The target was the CRISPR type III-A-associated protein Csm2 from Galbibacter, or possibly one domain of it: MKNIRQLVSNCREGNKKEIKKFIKELESREKTTPLLEAYSAVATAYKAKIALNPLKKIELLNTYKEAMDTIVEQQKSYEIVFLRFMIEKNIPYGLGLSNNLMQDYTYLTENTKEIEEQDFEESFQKFMNKFMELNRLS

The starting design was a 69-residue minibinder: EPPTPEERERYQEIYRALQRLKKELKEAEKKGDEEKAEKILRRLEELMRELDELEERHPELGFFAEESQ

Here is the predicted structure of the unmutated complex.
Amino acid sequence: MKNIRQLVSNCREGNKKEIKKFIKELESREKTTPLLEAYSAVATAYKAKIALNPLKKIELLNTYKEAMDTIVEQQKSYEIVFLRFMIEKNIPYGLGLSNNLMQDYTYLTENTKEIEEQDFEESFQKFMNKFMELNRLS
Amino acid sequence: EPPTPEERERYQEIYRALQRLKKELKEAEKKGDEEKAEKILRRLEELMRELDELEERHPELGFFAEESQ
């Protein structure tokens, strides 16, 4: 998990090279847990970011949405919900795929103790906390 | 120069239209309605050109641009 968390953290700068590294890592893995499935869905969303064709972007984002919503229904954890919040905040709202923002924001702000209870790498904790600080819903 | 409120709204309207038209195109193709499918394709191309122009003028409208700072 350390490597995958580092890779997704590096995608935030919008660097196409880092995004491709993240996608390749998830495409090469068996998805044996809901958490790995969630990161695979995030990789699908980042494929949409780098695709040139807007119709392909929309297809990929719809694929992402179906997968991620199913995964959150199976396992609602701070990390998985954070991943959905991060993607939904950063895709065009006009697509109608960002319908969980308030629900997820509420969950994340009410369950911050899960960060402390889970032994996340310090850099990943900072990544998540900084994202939440910059993306407050009021 | 940042996008105007009108440009921000138009960006979301374009994606809303692209999502709807993609679904309508699939339905037209399933029914074999070639004339309708062609009209939808022309409209999609127009909207995709407008989207590209908005993103060229305002790169901050693109996916994940908000975190670029």

The site on the target comprised a helical surface including Pro54, Leu55, Lys57, Ile58 and Asn62, the neighboring stretch from Asn90 to Leu95, and a patch formed by Tyr46, Ala48, Lys49 and Ile87. The binder approached it with two helices and a loop near its C-terminus. All structures and binding outcomes were computed by a predictive model, and none was measured in the laboratory. Each mutant was built from and compared with the best design so far, termed the baseline, which was initially the starting design.

Mutation of binder Tyr15 to Val was flagged as probably binding far more loosely than the baseline. Tyr15, in the first helix, had packed against target Ile58, Pro92 and Leu95, spanning the helical surface and the adjacent stretch. With Val, the complex could not be modelled reliably. A short, branched side chain probably could not cover these separated nonpolar groups as a broad aromatic ring did. The mutation was discarded.

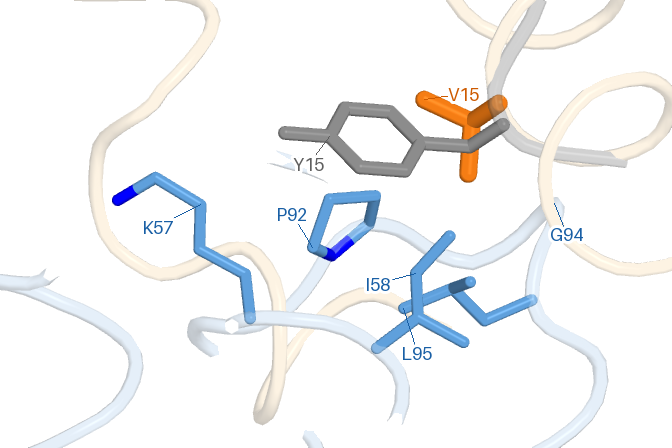
Tyr15 to Val, laid onto the earlier pose near target Ile58, Pro92 and Leu95, with the old side chain in gray, the new one in orange and target residues in blue. In every panel, a dashed line is a polar contact in that particular model; the discussion ignores those that don't recur across predictions.

With binder Phe64 changed to Tyr, the baseline was expected to remain the better binder by a wide margin. This loop residue had rested against target Tyr46, Lys49, Ile87 and Asn90, and its backbone had formed a hydrogen bond with that of Asn90. The mutant yielded no dependable binding geometry and was dropped. Because Tyr differs from Phe by only a hydroxyl group, the result suggested a close-fitting site with little room for extra bulk or polarity.

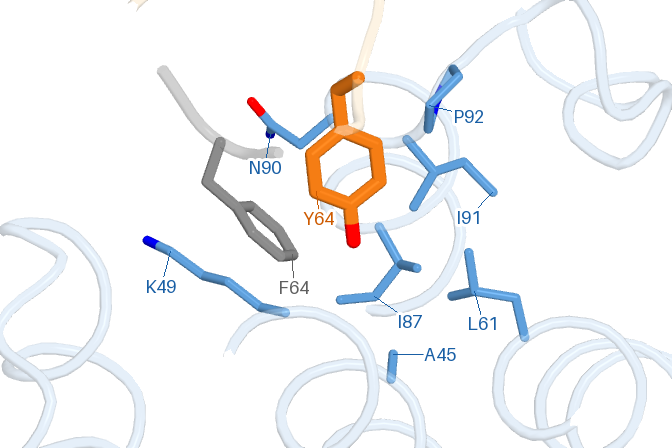
Phe64 to Tyr, laid onto the earlier pose near target Lys49, Ile87 and Asn90.

For binder Glu27 to Ala, the computed outcome was binding on par with the baseline. Neither side chain at this position in the first helix made a lasting contact with the target, consistent with the lack of effect from removing the charge. Glu27 was retained.

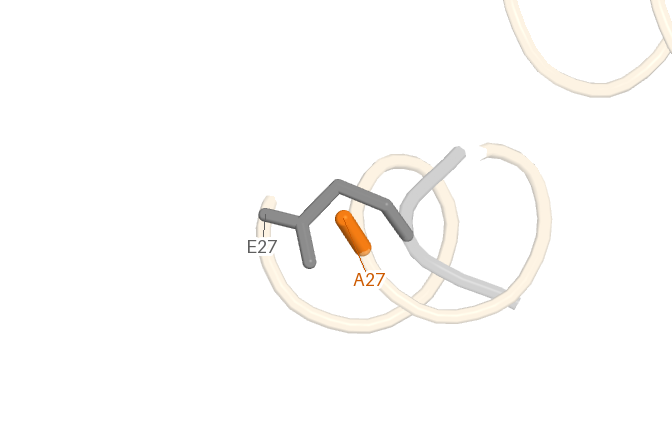
Glu27 to Ala, with no target residue close enough to be drawn.

Binder Arg16 to Tyr, compared with the baseline, was predicted to reduce affinity sharply. Arg16, in the first helix, had lain against target Gly94, and the mutant could not be placed on the target with confidence. Glycine leaves the backbone exposed, and a long, flexible, polar side chain may have suited that surface better than a rigid ring, although this contact alone did not explain so large a loss. The mutation was not kept.

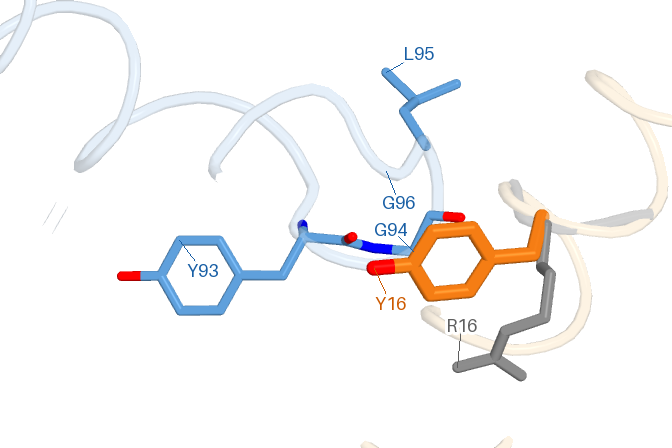
Arg16 to Tyr, laid onto the earlier pose near target Tyr93, Gly94 and Leu95.

Following the paired binder mutations Leu18 to Ile and Phe64 to Trp, the modelled complex showed severely impaired binding. Leu18, in the first helix, had contacted target Ile58, while Phe64 had occupied the patch around Tyr46 and Ile87. No reliable arrangement emerged for the mutant, and it was discarded. Crowding by the larger Trp ring would agree with the Tyr result at position 64, but the effects of the two mutations could not be separated.

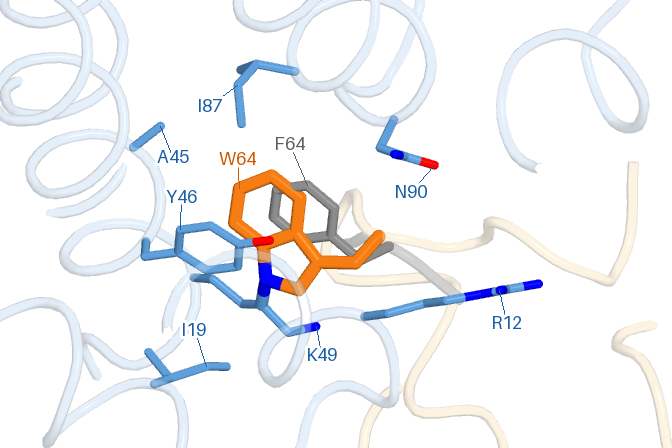
Phe64 to Trp near target Tyr46, Lys49, Ile87 and Asn90.

Mutation of binder Tyr15 to Trp was flagged as probably binding far more tightly than the baseline. Trp preserved the packing against target Ile58, Pro92 and Leu95 and extended it to Pro54. Elsewhere, binder Lys22 gained contact with target Leu55, and binder Leu18 lost contact with Ile58. Aromatic faces pack well against proline rings, and the larger indole probably covered more of the nonpolar surface between the two prolines. This mutant became the baseline.

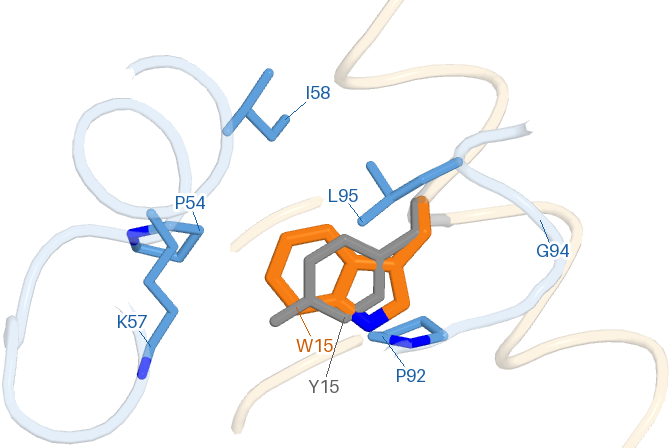
Tyr15 to Trp near target Pro54, Ile58, Pro92 and Leu95.

With binder Leu44 changed to Ile, the mutant was expected to match the baseline as a binder. Both residues packed against target Leu55 from the second helix. The two side chains have the same size and similar hydrophobicity, and this contact appeared insensitive to their branching. The baseline kept Leu44.

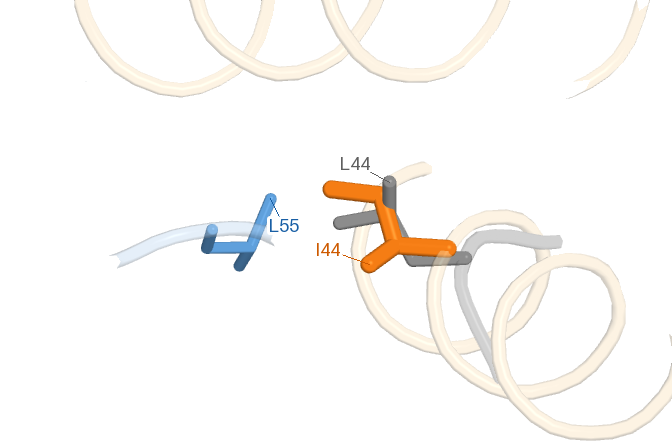
Leu44 to Ile beside target Leu55.

For binder Arg16 to Leu combined with Glu66 to Gly, the computed outcome was much looser binding than the baseline. Leu16 only grazed target Gly94, against which Arg had packed. In the loop, Glu66 had lightly touched target Asn90, and Gly66 made similarly marginal contact with Asn90 and Arg12. New packing appeared between binder Trp15 and target Lys57, binder Gln19 and target Ile58, and binder Glu67 and target Tyr46, yet it did not prevent the decline. Loss of Arg16 was a plausible cause given the earlier Tyr mutant, but glycine could also have made the loop more mobile. Neither mutation was carried forward.

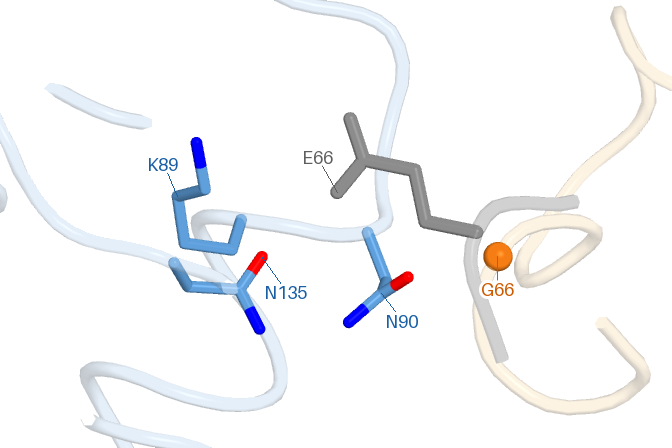
Glu66 to Gly near target Lys89, Asn90 and Asn135.

Binder Trp15 to Met, compared with the baseline, was predicted to cause a large loss of affinity. The indole had bridged target Pro54, Ile58, Pro92 and Leu95, whereas the Met mutant had no well-defined position on the target. Met is hydrophobic but narrow and flexible. Together with the Val result, this suggested that the site needed a broad, flat ring in addition to nonpolar character. Trp15 was retained.

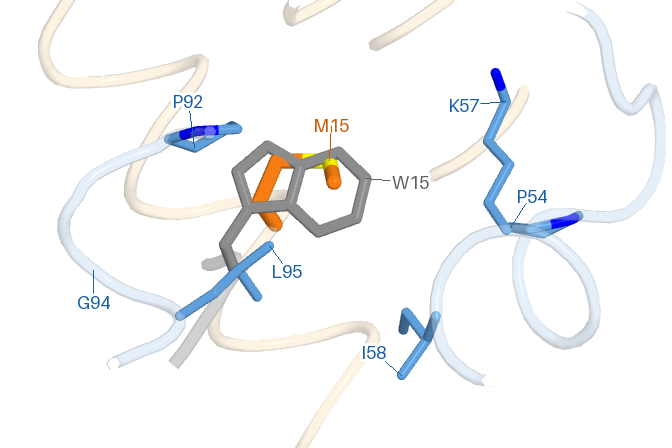
Trp15 to Met near target Pro54, Ile58, Pro92 and Leu95.

Following mutation of binder Glu66 to Asp, the modelled complex showed essentially unchanged binding. The shorter acid formed a salt bridge with target Arg12 in place of the faint contact with Asn90, and binder Trp15 again packed against target Lys57. An ion pair at the edge of an interface competes with water, which may explain why this one brought no evident benefit. The mutation was not adopted.

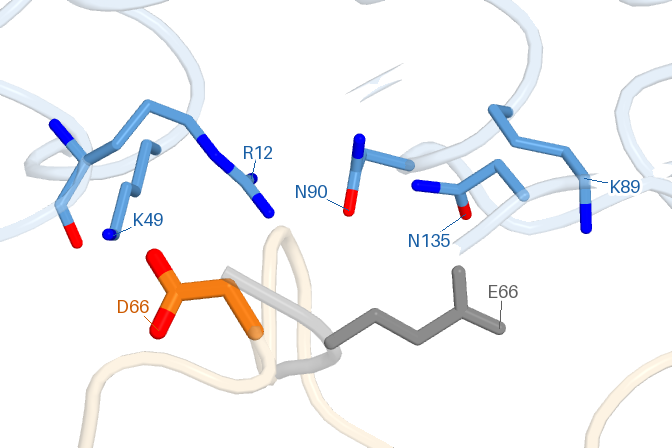
Glu66 to Asp near target Arg12, Lys49 and Asn90.

Mutation of binder Tyr11 to Ala was flagged as probably binding much more weakly than the baseline. Tyr11, one helical turn from Trp15, had packed against target Pro92, and without its ring no trustworthy complex was obtained. The two aromatic residues probably enclosed the proline together, although Tyr11 may also have supported the binder's own fold. Tyr11 was kept.

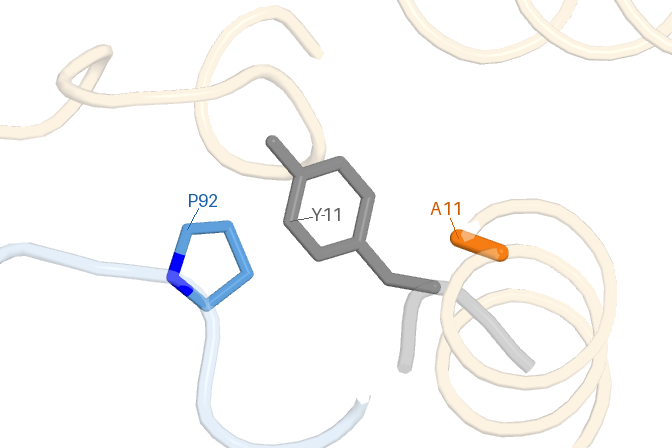
Tyr11 to Ala beside target Pro92.

With binder Gln19 changed to Gly, the mutant was expected to bind about as well as the baseline. Gln19, in the first helix, had packed against target Leu95 and formed hydrogen bonds with Asn62 and the Leu95 backbone. Gly lost these interactions and only brushed Ile58, while binder Trp15 gained contact with target Lys57. The glutamine therefore appeared to contribute little overall, perhaps because its hydrogen bonds merely replaced those available from water. The baseline was unchanged.

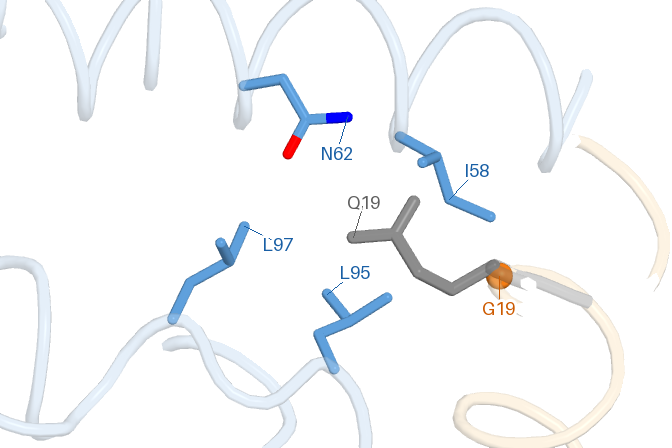
Gln19 to Gly near target Ile58, Asn62 and Leu95.

For binder Glu67 to Lys, the computed outcome was binding comparable to the baseline. This loop residue had formed a salt bridge with target Arg12 in the starting design but made only slight contact with it in the baseline. Lys67 instead grazed target Asn135, and the contact between binder Trp15 and target Lys57 recurred. Tolerance of a charge reversal suggested that the pairing with Arg12 was dispensable. The mutation was not carried forward.

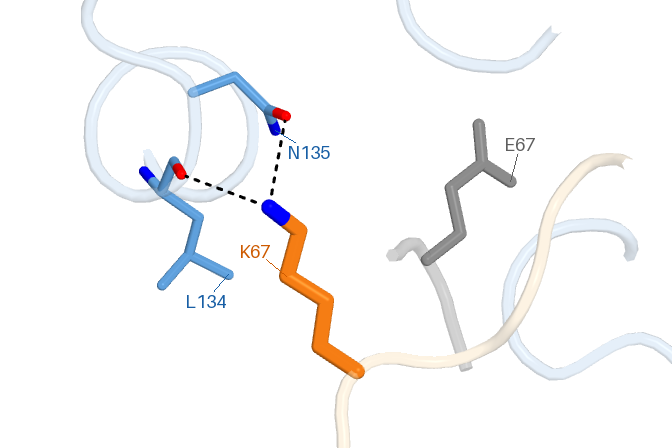
Glu67 to Lys near target Leu134 and Asn135, with the old binder laid onto the new pose.

Binder Glu66 to Thr, compared with the baseline, was predicted to preserve affinity, and it was not adopted. Thr converted the marginal contact with target Asn90 into a hydrogen bond, and binder Trp15 once more reached target Lys57. As with Asp66, a new polar interaction at the periphery gave no apparent advantage. Tolerance of both residues made Arg16 to Leu the likelier cause of the earlier paired loss, although Gly66 was never examined alone.

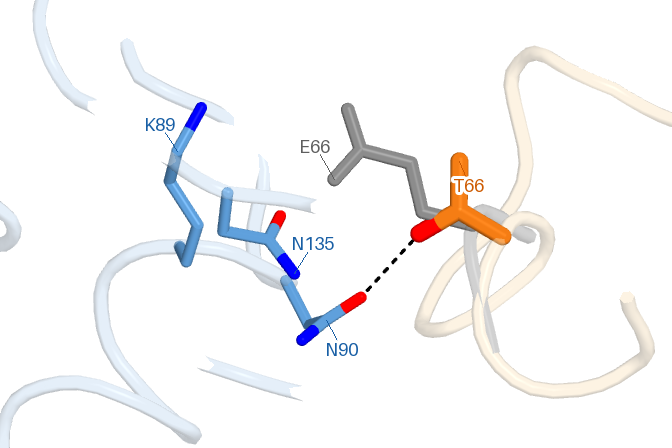
Glu66 to Thr near target Lys89, Asn90 and Asn135.

Following mutation of binder Gln19 to Tyr, the modelled complex showed improved binding. Tyr kept a hydrogen bond with target Asn62, gave up the one to the Leu95 backbone, and packed against Ile58, Asn62, Leu95 and Leu97. Binder Phe64 also gained contact with target Ile91, and binder Trp15 with target Lys57. Since removing the glutamine side chain had made little difference, the gain probably came from the ring covering nonpolar surface that Gln and Gly had left underused. This mutant became the baseline.

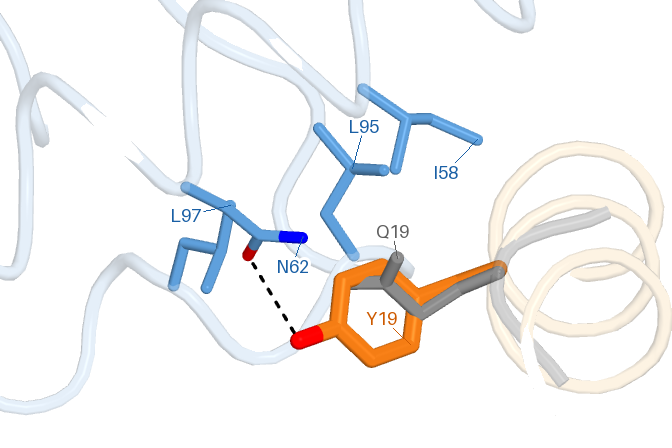
Gln19 to Tyr near target Ile58, Asn62, Leu95 and Leu97.

The combination of binder Leu44 to Ala and Phe63 to Met was flagged as probably binding more tightly than the baseline. Ala44 made only slight contact with target Leu55, against which Leu had packed. In the loop, Met63 kept the contacts of Phe with target Lys57, Leu61 and Pro92 but lost those with Ala48 and Lys49. The reduced packing did not explain the improvement. A flexible Met may have let the loop settle more easily, but neither mutation was tested alone, so neither could be credited. Both were carried forward.

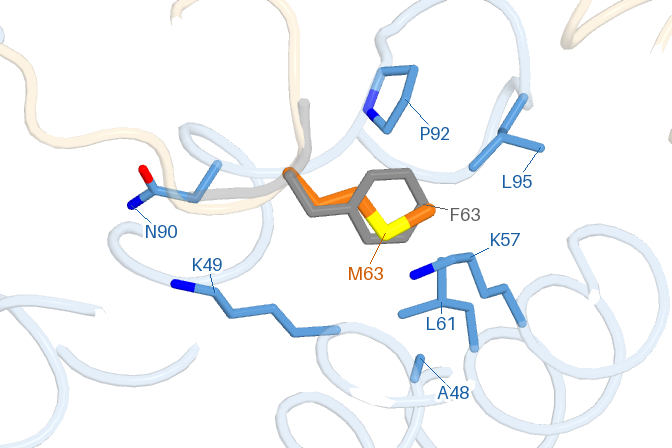
Phe63 to Met near target Ala48, Lys49, Lys57, Leu61 and Pro92.

The best design overall carried Tyr15 to Trp, Gln19 to Tyr, Leu44 to Ala and Phe63 to Met. It had a confidently modelled interface and was predicted to bind far better than the starting design.

Its sequence was: EPPTPEERERYQEIWRALYRLKKELKEAEKKGDEEKAEKILRRAEELMRELDELEERHPELGMFAEESQ

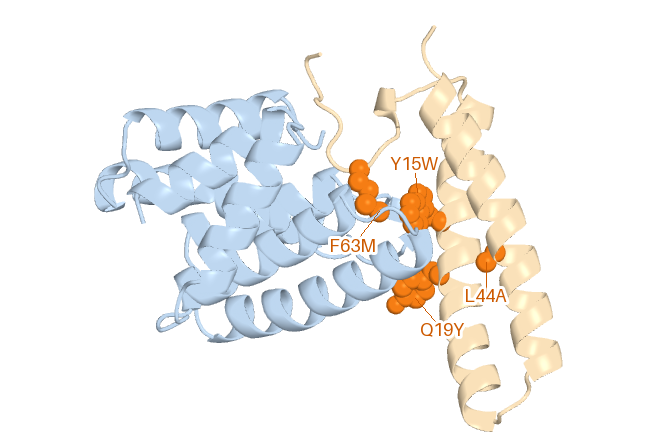
The whole final complex, with the target in pale blue, the binder in pale orange and the side chains that differ from the start as orange spheres.

Taken together, the predictions favored aromatic coverage of the nonpolar surface around target Pro54, Ile58, Pro92 and Leu95. On the binder's first helix, this meant Tyr11 against Pro92, Trp15 between the two prolines, and Tyr19 over Ile58 and Leu95 with a hydrogen bond to Asn62. They also favored keeping Arg16 beside target Gly94 and Phe64 against target Tyr46, Ile87 and Asn90, while Met63 and Ala44 were supported only as a pair. Binder Gln12 formed hydrogen bonds with the backbone of target Tyr93 and Gly94, and binder Met48 and Leu51 packed against target Pro54, but these positions were not varied. Changing the polar contacts at binder positions 66 and 67 offered no predicted gain. The changes to avoid, according to the predictions, were removing the ring at position 11 or 15, replacing Arg16 with an aromatic or probably an aliphatic residue, and adding bulk or polarity to Phe64.